# Variants of a helical minibinder against a cell division protein

The starting design is an 81-residue minibinder that rests its second and third helices on the strands and adjoining loops of a cell division protein. The target sequence may represent a single domain.

Target: MSVVEQYARAHIVTDTDVLIQEDRDAIPVVLRYDPDLDPRAVRFGLPGAHEWTCDRSLLEQGLRAPTGSGEVRVWPCGRVQAVVEFHSAQGVSVVQFESKALLRFLRRTYIAAAEPVRR

Starting design: SEEERVRRLFNRLMEEAKAAVAEKAAAAEAGGEEYEELMEQVLAGIEAGQMLQMKFSRSRDPKLKKALVNLLVRAIKRVAQ

Predicted structure:
């Protein structure tokens, strides 16, 4: 059907000394929704071909209040930003997004899911 | 306790940020667009700090705790910019 793909600027927070000076330190994260594969899931593509999947509802709820207890956990951080935790055997990656970018992506996924099948 | 140390850090940095914003606000027209943006920055910083402290108190992972402190500092520095 219609695949939604969106690049979002994000900041990965590391455990080293990090001087966040400019938006140039932001990394691109690819947000993907493919309703033919799984209409309930969204995917985060991090640099290095690292990909994470969570329920779309988890992301949506996480923008309102801390949600998730598994590998992907989402919570609002102030009024305009949200944080996603990506948990693995190697530890946790903490990634900060602008909430408006995530909300726009979610809206696009609902639009794509509502498109009639043309056959 | 480490939660108290994080709270004191937030309070100290937030007071510094509020002072910097207050200087800018004194130069701005009350009720104007610049004034409203400055107040929004302060409120966003307070809300981010409250959430970060809550996540810190609930986390048991030392790596996550360090990331939360770094996020706290970053969020407050953004207020003063």
């Amino acid at each position: 059907m219609s695949v939604v793909e969106q690049y979002a600027r994000a900041h990965i927070v590391t455990d080293t000394d990090v001087l966040i000076q400019e938006d140039r330190d932001a990394i691109p994260v690819v947000l993907r929704y493919d309703p033919d594969l799984d209409p309930r899931a969204v995917r985060f593509g991090l640099p290095g071909a690292h990909e994470w999947t969570c329920d779309r509802s988890l992301l949506e709820q996480g923008l309102r209040a801390p949600t998730g207890s598994g590998e992907v956990r989402v919570w609002p951080c102030g009024r305009v930003q949200a944080v996603v935790e990506f948990h693995s055997a190697q530890g946790v990656s903490v990634v900060q997004f602008e909430s408006k970018a995530l909300l726009r992506f979610l809206r696009r996924t609902y639009i794509a899911a509502a498109e009639p099948v043309r056959r | 306790s480490e939660e108290e140390r994080v709270r004191r850090l937030f309070n100290r940095l937030m007071e510094e940020a509020k002072a910097a914003v207050a200087e800018k606000a004194a130069a701005a027209e009350a009720g104007g667009e610049e004034y409203e943006e400055l107040m929004e920055q302060v409120l966003a910083g307070i809300e981010a700090g409250q959430m970060l402290q809550m996540k810190f108190s609930r986390s048991r992972d030392p790596k996550l705790k360090k990331a939360l402190v770094n996020l706290l500092v970053r969020a407050i520095k953004r207020v003063a910019q």

Helix 2 runs along target residues W75 to R79, while helix 3 covers target V13, V83 and V94. Binder M51, L52, K55 and L68 gather around target W75.

All structures and effects on binding are computed, not measured. Each design is compared with its parent, the best design up to that point, and mutations carry forward only where stated.

## Design 1: K55Y

Binder K55 lies against target W75 and forms a salt bridge with target E85. With tyrosine here, predicted affinity decreases sharply. No reliable binding pose emerges, possibly because the ring is too bulky beside W75.

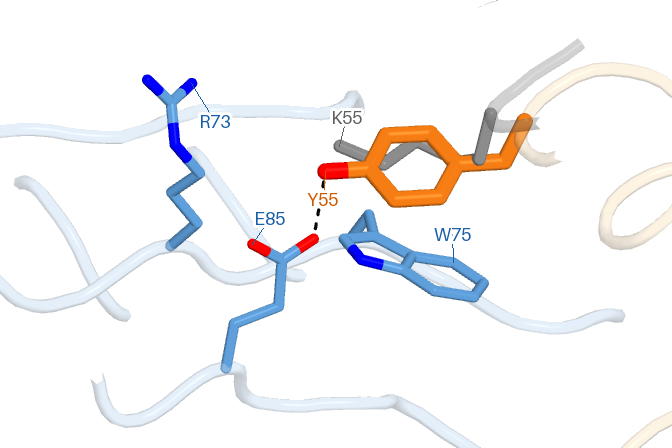
K55Y with the old side chain in gray, the new one in orange, and target R73, W75 and E85 in blue. Only one of the repeated predictions is pictured each time, with dashes for its possible hydrogen bonds; the description keeps to bonds found in a majority of the models.

## Design 2: A44L

Binder A44 grazes target loop residues G78 and R79. Leucine is predicted to weaken binding. It only brushes R79, suggesting that added hydrophobic bulk finds little to bury beside this charged residue.

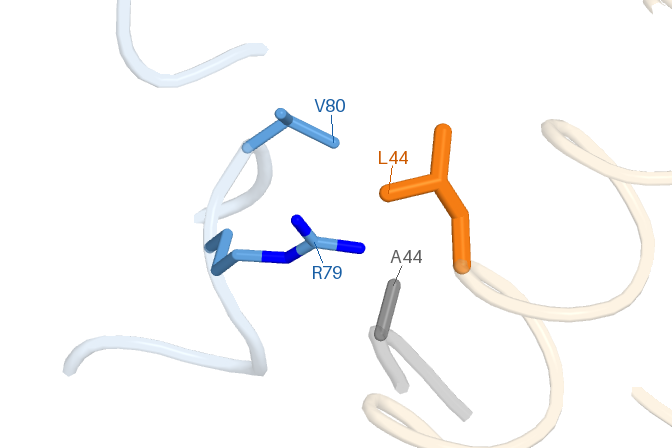
A44L beside target R79 and V80.

## Design 3: E47T

Binder E47 rests on target R79 and pairs with its charge. Threonine leaves predicted affinity essentially unchanged. T47 contacts target G78 and R79, and binder R74 gains a hydrogen bond to target Q96. The lost salt bridge may be dispensable, or offset by these contacts.

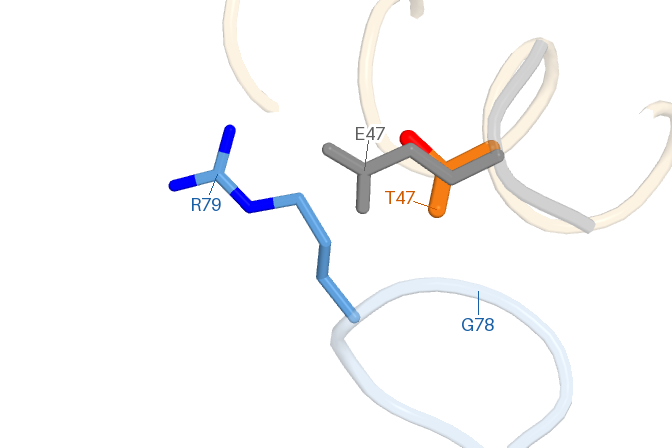
E47T with target G78 and R79.

## Design 4: L71Y

Binder L71, on helix 3, nestles among target V13, V83 and Q96. The calculation strongly disfavors tyrosine. The complex is no longer modelled with confidence, and a large ring with a polar tip probably fits this mostly nonpolar patch poorly.

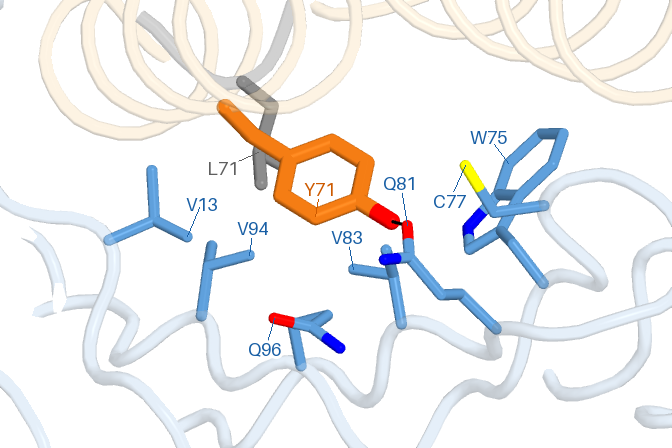
L71Y facing target V13, V83 and Q96.

## Design 5: A67W and L71M

Binder A67 contacts target V94, and one helical turn away L71 meets target V13, V83 and Q96. The pair of mutations is expected to hurt binding severely. No dependable pose is found. Tryptophan may crowd a tight contact, although its effect cannot be separated from that of methionine.

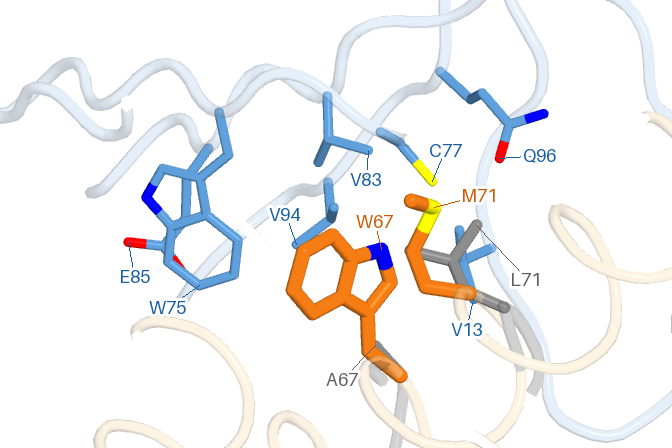
A67W and L71M near target V13, V83, V94 and Q96.

## Design 6: K55L and R74Q

Binder K55 engages target W75 and E85, while binder R74 leans on target H11. Together, the mutations are predicted to weaken binding greatly. The binder's placement becomes uncertain, so no contacts show which replacement matters.

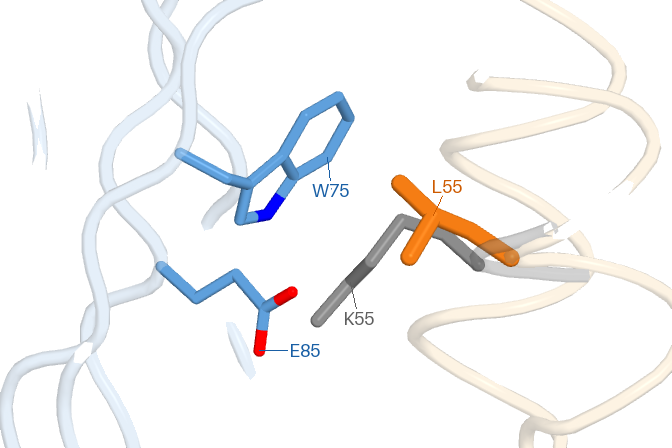
K55L, laid onto the parent's pose, with target W75 and E85.

## Design 7: L43K and L64E

Binder L43 touches target R79, and binder L64 touches target E85. Predicted affinity decreases steeply, and no convincing pose remains. Each mutation puts a charge beside a like charge on the target, so repulsion at either site is plausible.

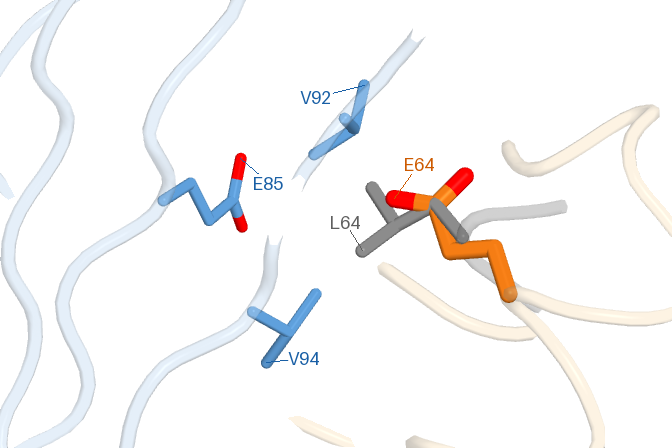
L64E near target E85, V92 and V94.

## Design 8: L52Y and L64N

Binder L52 sits against target W75 and C77, and binder L64 against target E85. This combination is heavily disfavored by the calculation, which yields no trustworthy complex. Crowding by tyrosine or the low helix propensity of asparagine could contribute.

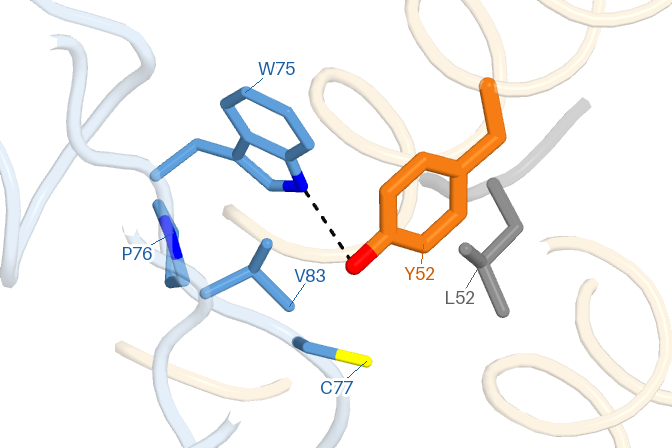
L52Y with target W75, P76, C77 and V83.

## Design 9: A44M and K55A

Binder A44 skims target G78 and R79, while K55 contacts target W75 and E85. A large decrease in affinity is predicted, with the pose unresolved. Methionine may share leucine's drawback at position 44, and alanine may leave W75 poorly covered, but neither is tested alone.

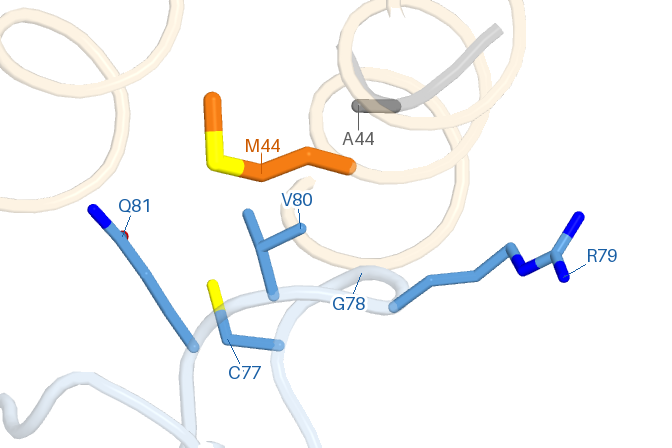
A44M beside target residues C77 to Q81.

## Design 10: K55F

Phenylalanine replaces the binder lysine that spans target W75 and E85. It is expected to hurt binding substantially. As with tyrosine, the binder cannot be placed reliably, supporting the inference that an aromatic ring does not fit here.

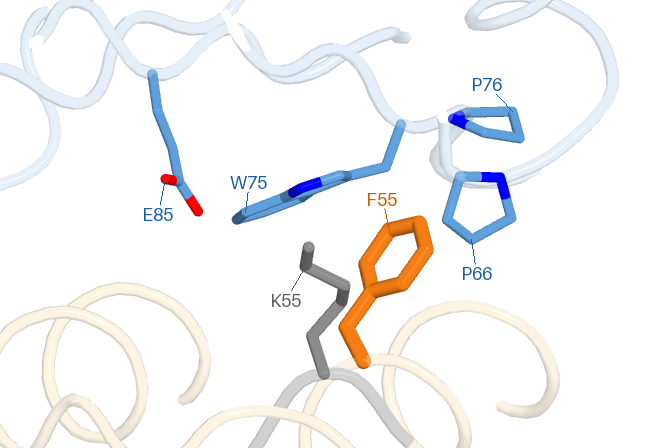
K55F among target P66, W75, P76 and E85.

## Design 11: K55I and L64A

Binder K55 and L64 both contact target E85, and K55 also covers target W75. The calculation strongly disfavors the double mutation and gives no clear pose. The shape of isoleucine or lost packing at position 64 might be responsible.

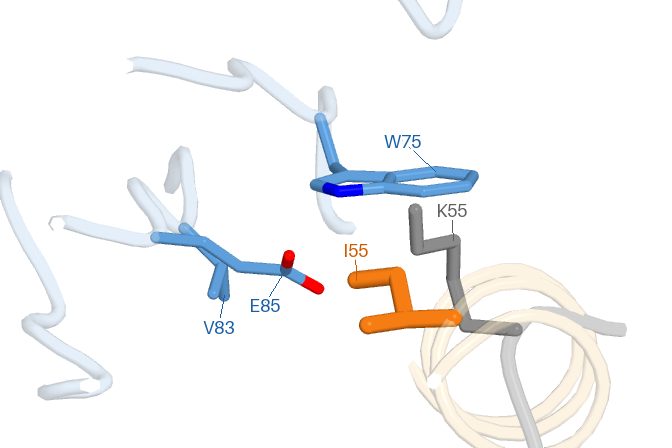
K55I near target W75, V83 and E85.

## Design 12: A48M and R74I

Binder A48 meets target C77, and binder R74 meets target H11. Predicted affinity stays about level. M48 reaches target G78 as well as C77, while I74 trades H11 for target Q21. Both sites may be tolerant, or opposing effects may cancel.

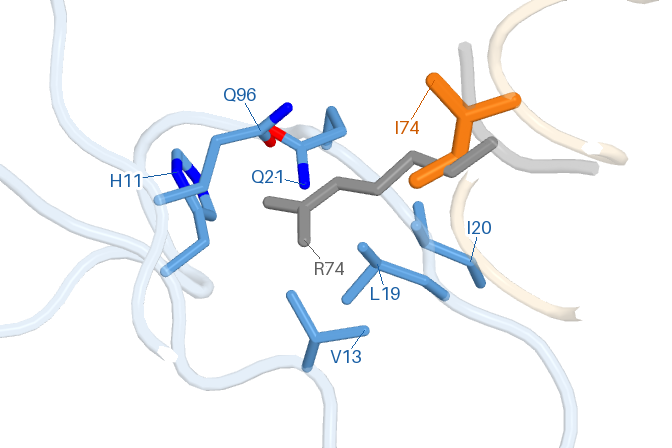
R74I with target H11, Q21 and Q96.

## Design 13: K55T

Threonine replaces binder K55, the partner of target W75 and E85. Predicted affinity increases, and this design becomes the parent.

T55 keeps the W75 contact without the salt bridge. Binder E47 and N70 gain hydrogen bonds to the backbones of target R79 and D17, respectively, and binder A67 now touches target T14. The compact side chain may let the helices settle differently, and the salt bridge appears not to be essential.

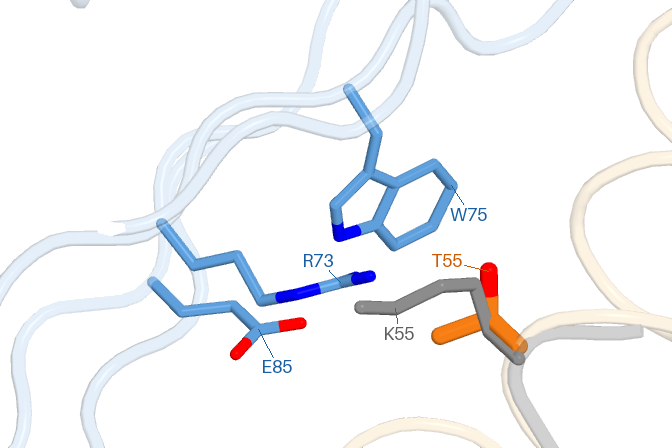
K55T beside target R73, W75 and E85.

## Design 14: T55K and P62L

Binder T55 rests on target W75, whereas binder P62, in helix 3, makes no lasting contact with the target. The mutations are predicted to strengthen binding greatly, and both carry forward.

K55 recovers its salt bridge with target E85, while L62 also lacks a persistent contact. Binder L71 gains packing against target W75 and V83, and binder R74 hydrogen-bonds to target Q96. The backbone hydrogen bonds gained in design 13 disappear.

Because lysine is restored, this design differs from the start only by P62L, which therefore accounts for its advantage over the start. Direct contacts do not explain this. Proline restricts the backbone and lacks an amide hydrogen, so its removal may help helix 3 seat itself.

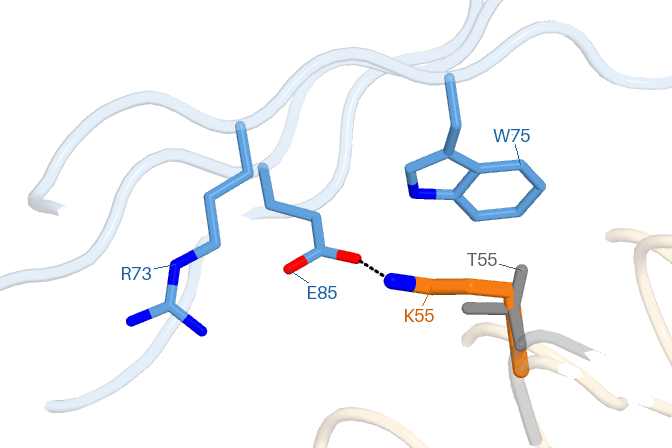
T55K with target R73, W75 and E85.

## Design 15: K77A and R78K

Binder K77 lightly touches target Q21, E22 and D23, and binder R78 lies against target Q81. The mutations are expected to hurt binding and are not kept. A77 has no regular partner, and K78 only grazes target Q81 and E98. The cost may come from looser packing on Q81 or from removing a positive charge near the acidic loop.

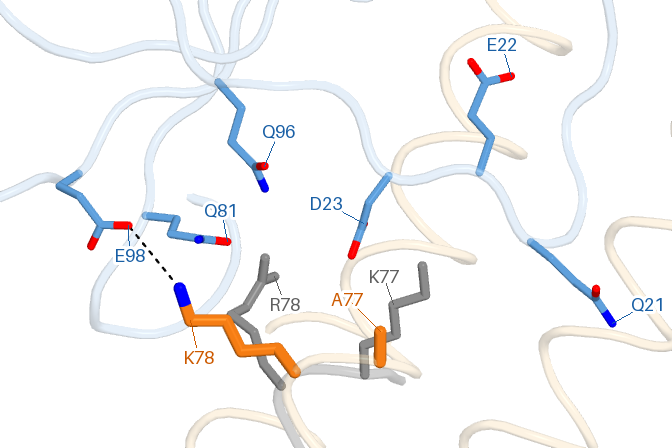
K77A and R78K near target Q21, E22, D23, Q81 and E98.

## Design 16: L43E and A44D

In the parent, binder L43 and A44 both lie against target R79. The acidic pair is favored by the calculation and is retained.

E43 forms a salt bridge with R79 as binder E40 loses its own, and D44 hydrogen-bonds to the R79 backbone. Binder K63 also gains contact with target T14 and a hydrogen bond to the backbone of target V92. Acidic groups plausibly suit both the arginine and the loop's backbone, though neither mutation can be credited alone.

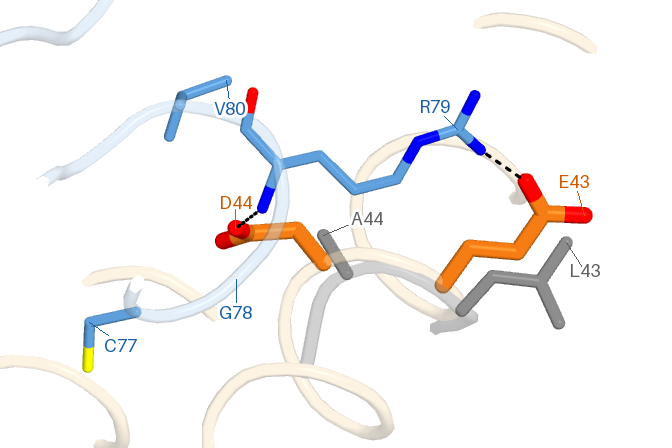
L43E and A44D along target C77, G78, R79 and V80.

## The final design and what the target favors

Design 16 is the best overall. It carries L43E, A44D and P62L, and its predicted binding is far stronger than that of the start.

Final design: SEEERVRRLFNRLMEEAKAAVAEKAAAAEAGGEEYEELMEQVEDGIEAGQMLQMKFSRSRDLKLKKALVNLLVRAIKRVAQ

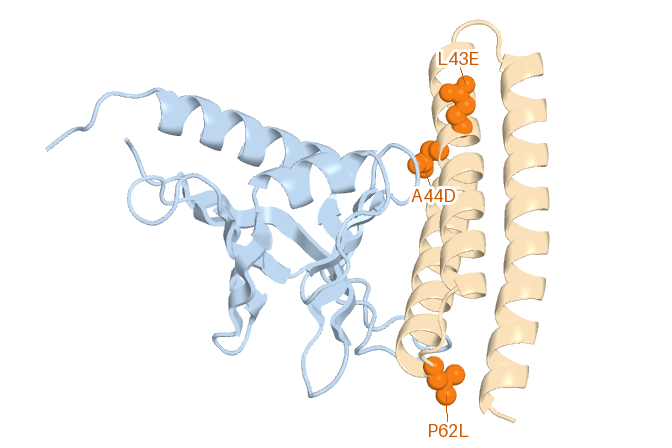
The final complex, with the target in pale blue, the binder in pale orange and side chains that differ from the start as orange spheres.

The predictions favor a nonpolar center, with binder M51, L52, L68 and L71 around target W75, and L71 and the small A67 on the target's valines. Binder position 55 accepts lysine, which pairs with target E85, or compact threonine, tested only alongside P62.

At the edges, they favor acidic residues at binder positions 43 and 44 facing target R79, and keeping binder K77 and R78 together. Polar contacts from binder K63, N70 and R74 further anchor helix 3 in the model, and leucine is preferred over proline at position 62.

The calculations argue against aromatic rings at binder positions 55 and 71, and against leucine at 44. On weaker evidence from paired mutations, they also discourage large aromatics at 52 and 67, and like charges facing target R79 or E85.